Scientist: How does the starting nanobody sit on its target, a Crp/Fnr family transcriptional regulator from Bacteroidota?

Target: MNEKSNLWFFEEVDLFNVLCPHKTAGLQDKHEFTTYKKNEFIYFADEQAKYIYMIAEGRVKIGHYSDDGKEIVKAILGAGEIFGELALTGEERRADFAQAMDDNTNVCPVSIDEMRGLMADNKELSFKIYKLIGLRIRKLERKVESLVFKDARTRVIEFLKDAAAWKGKKVGFETMIPTKLTHKDIANLTGTSRQTVTTILNELKEANLINFDRRKILIRDLEQLK

Starting nanobody: QVQLVESGGRLVQTGGSLRLSCAASGDTSSILWMGWFRQAPGKEREFVAAITPSTGKTYYADSVAGRFTISRDNAKNTVALQMNSLKPEDTAIYYCAASVQRSNYPPRYYWGQGTQVTVSS

A model of the two together, with the target as the first chain:
Amino acid sequence: MNEKSNLWFFEEVDLFNVLCPHKTAGLQDKHEFTTYKKNEFIYFADEQAKYIYMIAEGRVKIGHYSDDGKEIVKAILGAGEIFGELALTGEERRADFAQAMDDNTNVCPVSIDEMRGLMADNKELSFKIYKLIGLRIRKLERKVESLVFKDARTRVIEFLKDAAAWKGKKVGFETMIPTKLTHKDIANLTGTSRQTVTTILNELKEANLINFDRRKILIRDLEQLK
Amino acid sequence: QVQLVESGGRLVQTGGSLRLSCAASGDTSSILWMGWFRQAPGKEREFVAAITPSTGKTYYADSVAGRFTISRDNAKNTVALQMNSLKPEDTAIYYCAASVQRSNYPPRYYWGQGTQVTVSS
């Protein structure tokens, strides 16, 4: 399954220049209002949905809390990605939170009224937004299928392969994934426990299929990672 | 233009109870939510609890659910965190936080100075 082609469409459209022109110009005074420290909420559940956001720097976690307080993580998004988009489709109050995962997480807010105006004036932009939503629906469908049919080890391995396809860098015959995700983050994204992720990653390391530290995961041979 | 001042942090014994309070002042009419975060020595700041003024709905981190209760006194613009069944791992600096809606800009995040809670064994 090629997750890169779906994300490629989103990234190749590069809404960043349309939605974040001021952030690339280095104008510091305006950016104070869009910069967040690690663990700050960009928006929280039950807030009015007035803005869509583009990530200029850092990572953002999208999730919600279940009735018993358990965190459910829907996505972790990086630079060039958009969130809060359900406001365009009629969400009046946030069902989810958006939380900065890094210090200096910088986002470009666009009001829903401004976004609607831009889309009304530019049919290509509207089409790009529809395609973004469609790609996210497809990704969710794939996650549901994975949870129904695959075990935790397979889900973690597929997570690693998808990360390699998206952000992997070739280092000789190996593939390096630069990441700051904790084992808890991976557990949340793959629908399992932190302990299970730690066990699986250590098994893969002992089998010489991967190595890892706090900042990166090295995959020895993508074709052998099973 | 919102200031948050925490109070109530102190030393308590394991199993004990403690109530933290946070007073908001300034332009408080635009507060979207208020809540508590904490930072233990050597650890990153983590979410504890939040309350939304418009609905009164409360949210809790898994580590404190069932033990902590967040409440708000709208008349005084204060938020309280009742902490019961305290454990040594609850030892941290507790920060009050608020998200404040602004005209023509995204909400702005405000923090208090923090109040120390220490739970001895």

Colleague: Numbering each chain sequentially, nanobody residues W33, F37, F47, A50 and Y59 gather around the target's aromatic loop residues F41 and F44. CDR2 meets target D46, CDR1 meets E47, and CDR3 reaches E40, F41 and the strand residues Y51 and P109. All structures and effects here come from a model's prediction and scoring of the interface, without experimental confirmation.

Scientist: Taking that as our template, the best design so far, what does T52M+Q101E do?

Colleague: It is predicted to improve binding and becomes the template. In CDR3, Q101 has no stable partner, whereas E101 forms a salt bridge with target K50. In CDR2, M52 still rests against target D46, though the hydrogen bonds from binder T52 and T55 go. The charge pair may outweigh that loss, but neither swap is isolated.

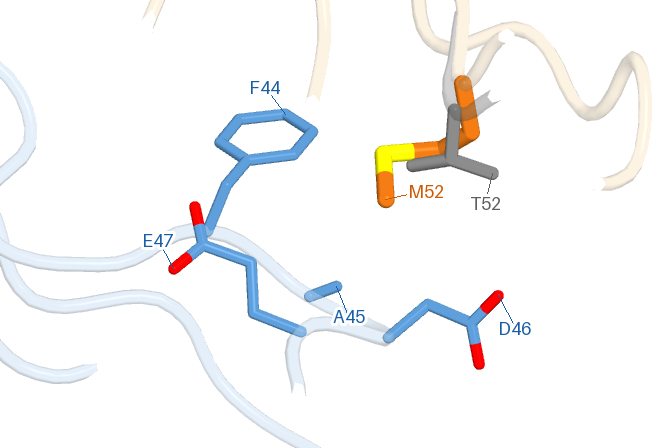
T52M beside target F44, D46 and E47, with the old side chain gray, the new orange and target residues blue. These views use one predicted model apiece and draw its polar contacts as dashes; a bond that most other predictions lack is treated as absent in the text.

Scientist: What about L32I+Y105R?

Colleague: Predicted binding is about the same, so the template stays. In CDR1, I32 touches target E47 as leucine does. In CDR3, R105 loses tyrosine's contact with target L27 but keeps the backbone hydrogen bond to Y51, which needs no particular side chain.

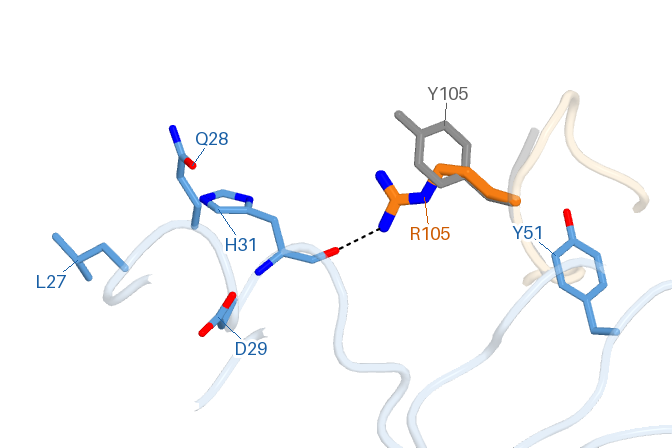
Y105R with target L27, H31 and Y51.

Scientist: And P106F+Y109L, both in CDR3?

Colleague: The predicted effect is strongly negative. F106 keeps proline's contacts with target Y51 and P109 and adds E32 and T34, while L109 holds target E40 but loses F41. Binder R102 and R108 also release target F33 and E32. Proline's rigidity may shape the loop, though either swap could be responsible.

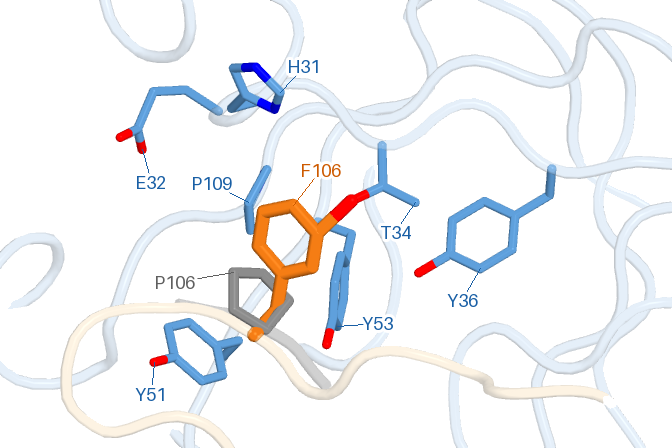
P106F among target E32, T34, Y51 and P109.

Scientist: How does L32W+Y105A fare?

Colleague: It is predicted to impair binding. W32 reaches beyond target E47 to D46 and R93, hydrogen bonding to the D46 backbone. A105 keeps its backbone bond but loses target L27, and binder R102 and R108 again lose their partners. Added contacts need not make a better interface.

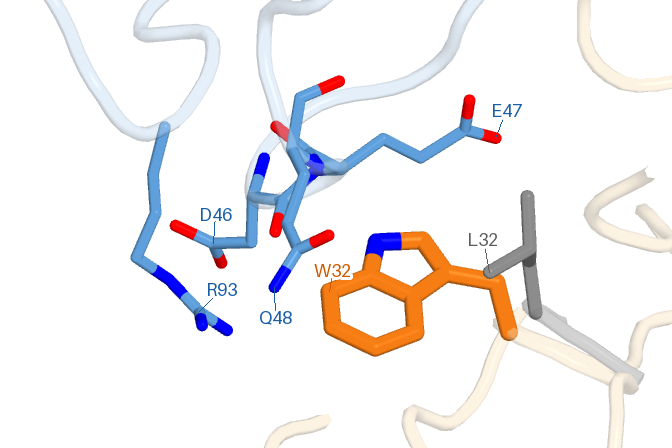
L32W near target D46, E47 and R93.

Scientist: What happens with Y105I+R108I?

Colleague: Predicted binding is greatly impaired, and the nanobody shifts position. I105 leaves target L27 and Y51 for N211 and F212. Further along CDR3, I108 loses arginine's salt bridge to target E32 and its contact with F33. This more hydrophobic loop may suit the original placement poorly.

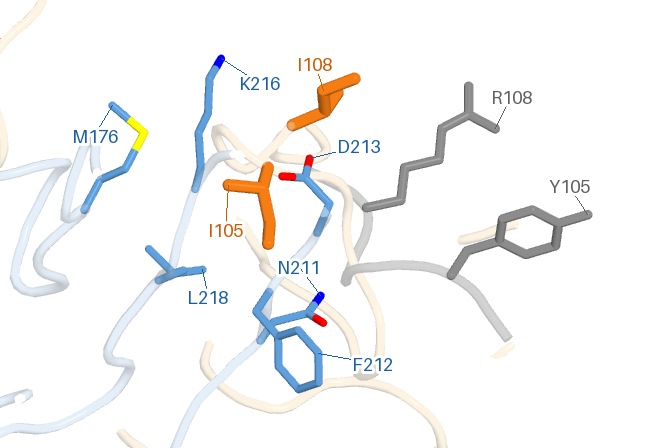
Y105I+R108I near target N211 and F212, with the old binder overlaid on the new pose.

Scientist: And L32I+Y109T?

Colleague: The predicted effect is positive, making this the template. I32 stays against target E47, while the small T109 only grazes E40 and F41, where tyrosine lies snugly. Framework D62 gains contact with target K70, but binder W111 loses target E40 and R108 loses its salt bridge. These contacts do not readily explain the gain.

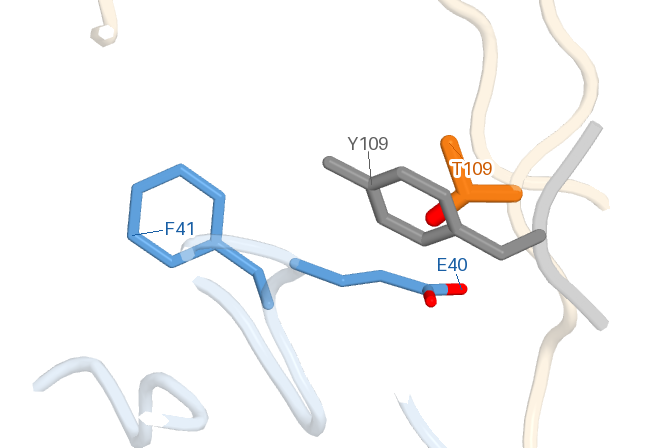
Y109T beside target E40 and F41.

Scientist: What does N104G+Y105R do in CDR3?

Colleague: Its predicted effect is neutral, and neither swap is kept. Position 104 only brushes target Y51 either way, and R105 preserves the backbone bond to it.

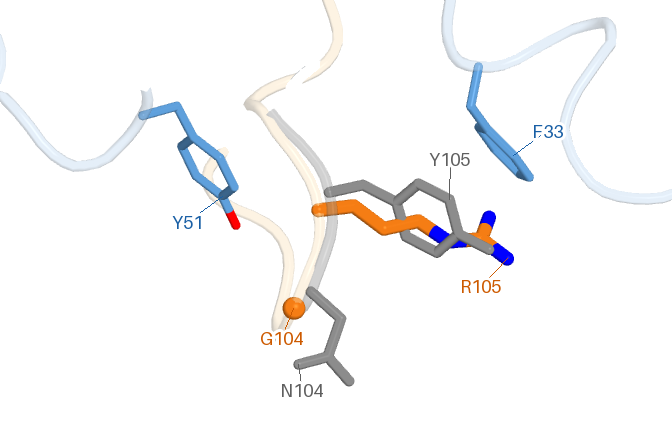
N104G+Y105R with target F33 and Y51.

Scientist: Suppose the step is G56D+N104G?

Colleague: Predicted binding hardly moves, so the template stands. Position 56 in CDR2 finds no lasting partner as glycine or aspartate, and G104 remains at the fringe of target Y51.

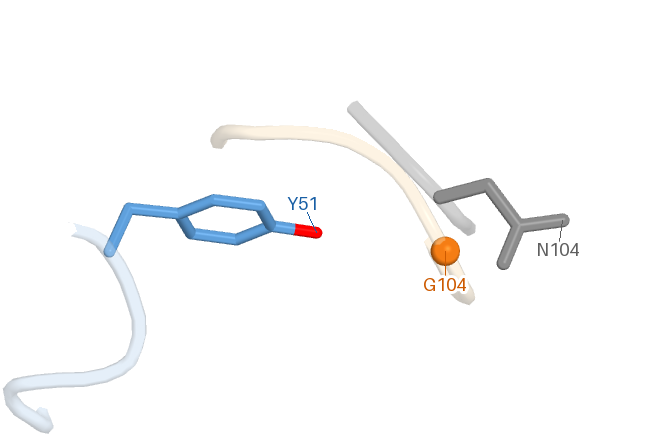
N104G next to target Y51.

Scientist: How about S29D+R108K?

Colleague: No real change is predicted, and the pair is left behind. Position 29 in CDR1 stays outside the interface. R108 has no steady partner in this template, and lysine merely skims target F33.

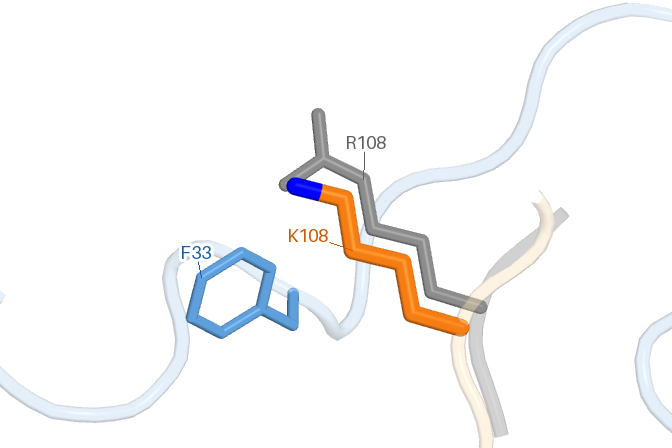
R108K near target F33.

Scientist: And S29D+Y105R?

Colleague: Binding is expected to match the template, which stays. D29 remains unengaged, while R105 keeps its backbone bond and adds contact with target F33, to no evident benefit.

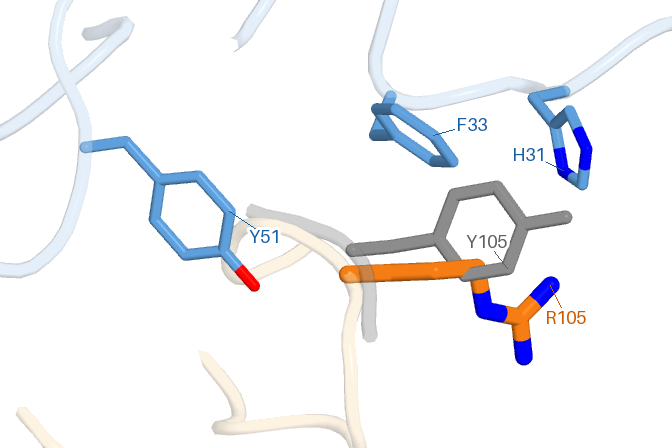
Y105R alongside target H31, F33 and Y51.

Scientist: What comes of W33M+K57R?

Colleague: This step is predicted to impair binding severely. In CDR1, W33 lies against target F41 and F44 and hydrogen bonds to E47, whereas methionine retains only F44. In CDR2, R57 preserves lysine's salt bridge to target D46. Binder D62 also loses its backbone bond to target G69. Losing tryptophan's broad ring seems the likelier cause.

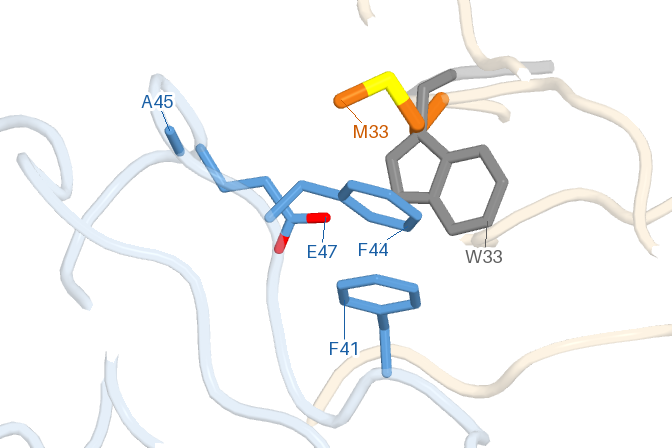
W33M facing target F41, F44 and E47.

Scientist: What about W33F+Y105M?

Colleague: The predicted effect is again strongly negative. F33 also keeps only target F44, while M105 retains the backbone bond and adds target E32. Phenylalanine is aromatic, but smaller than tryptophan and without its NH donor. Both size and hydrogen bonding may matter, although position 33 never changes alone.

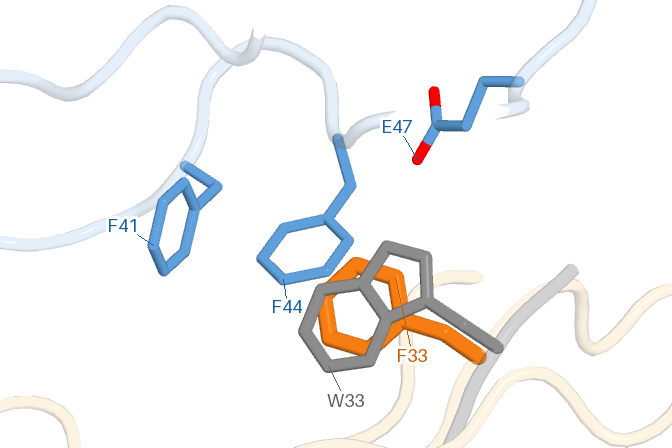
W33F with target F41, F44 and E47.

Scientist: And R102L+N104D in CDR3?

Colleague: Predicted binding is essentially unchanged, so the template holds. Unlike arginine here, L102 settles against target F33, as does binder R108. D104 still only grazes target Y51, and binder D62 loses target K70. Touching F33 again appears to bring little.

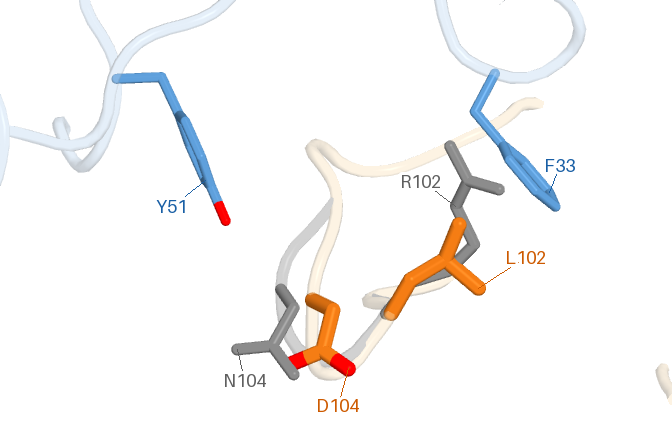
R102L+N104D near target F33 and Y51.

Scientist: How does Y105D+P107V turn out?

Colleague: A large impairment of binding is predicted. D105 keeps the backbone bond, and V107, like proline, lightly touches target Y36 and E47. Binder P106 loses target Y53 and D62 loses target K70, though W111 regains target E40. The swapped residues' contacts explain little, so the cost may lie in altered CDR3 shape or the added negative charge.

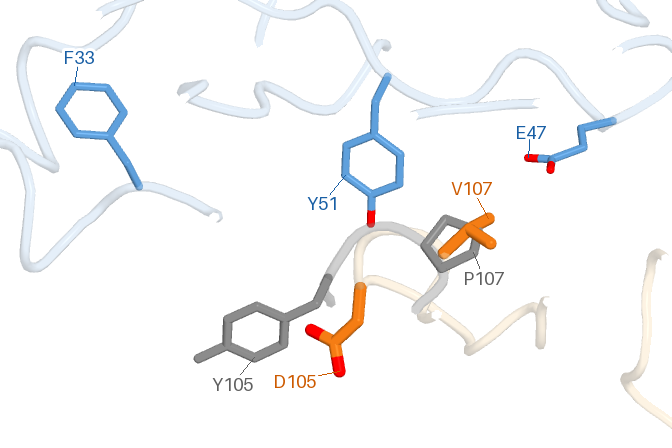
Y105D+P107V among target F33, E47 and Y51.

Scientist: What does I32L+Y105R do?

Colleague: The predicted effect is negligible, and the template keeps I32 and Y105. The restored leucine sits more loosely on target E47, while R105 adds target H31 and maintains its backbone bond. Both positions appear to allow some latitude.

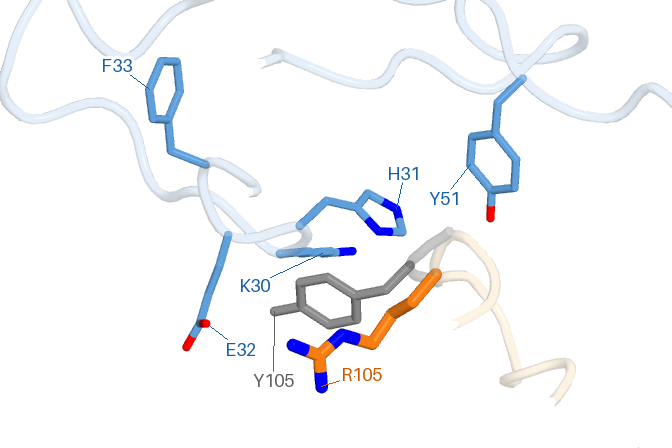
Y105R beside target H31, F33 and Y51.

Scientist: And I32H+Y59M?

Colleague: It is predicted to impair binding sharply. H32 still meets target E47. In CDR2, M59 retains target F44 but loses tyrosine's contact with A45 and its hydrogen bond to D46. That suggests tyrosine's ring and hydroxyl matter, though histidine may share the blame.

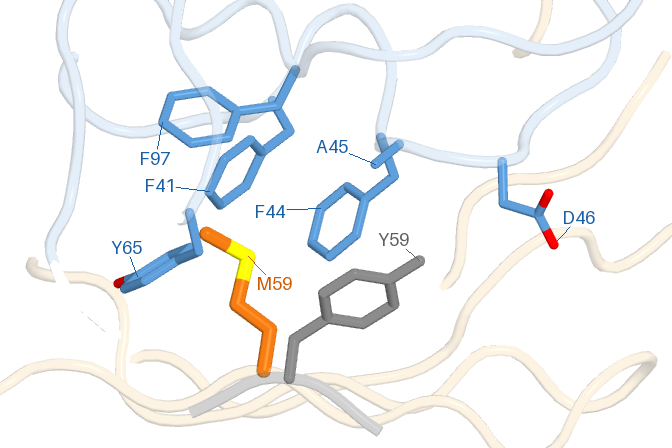
Y59M near target F44, A45 and D46.

Scientist: Which design is best overall?

Colleague: The template carrying L32I+T52M+Q101E+Y109T. It is predicted to bind better than the start, with moderate confidence in its modelled interface.

Final nanobody: QVQLVESGGRLVQTGGSLRLSCAASGDTSSIIWMGWFRQAPGKEREFVAAIMPSTGKTYYADSVAGRFTISRDNAKNTVALQMNSLKPEDTAIYYCAASVERSNYPPRTYWGQGTQVTVSS

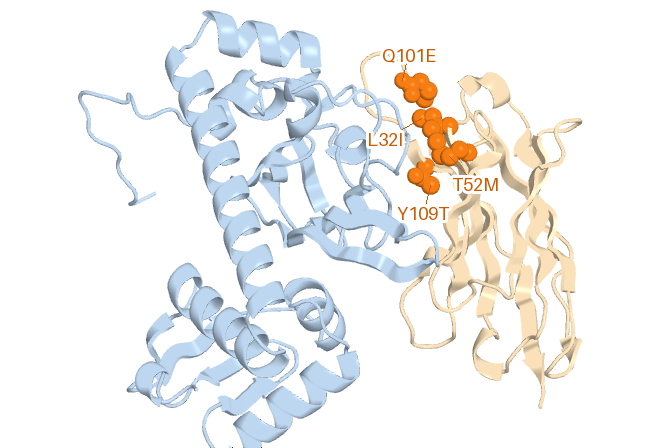
The final complex, with the target pale blue, the binder pale orange and side chains differing from the start as orange spheres.

Scientist: So what does this target want from a binder?

Colleague: The predictions favor an aromatic surface around target F41 and F44, edged with polar partners for D46 and E47. Binder W33 and Y59 each supply both a ring and a hydrogen bond, supported by framework F37 and F47. Charges match locally, with binder K57 facing target D46 and binder E101 facing target K50. Framework R45 and D62 add backbone bonds to target N39 and G69.

Elsewhere on the binder, the favored design has an aliphatic residue at 32, methionine at 52, threonine at 109 and prolines at 106 and 107. Position 105 bonds to target Y51 through its backbone and accepts tyrosine or arginine, while its other replacements appear only in unfavorable pairs.

Since every step pairs its swaps, individual roles remain inferences. Still, the predictions argue against replacing W33, Y59 or those prolines, and show little reward for the swaps tried at 29, 56 and 104, or for extra contact with target F33.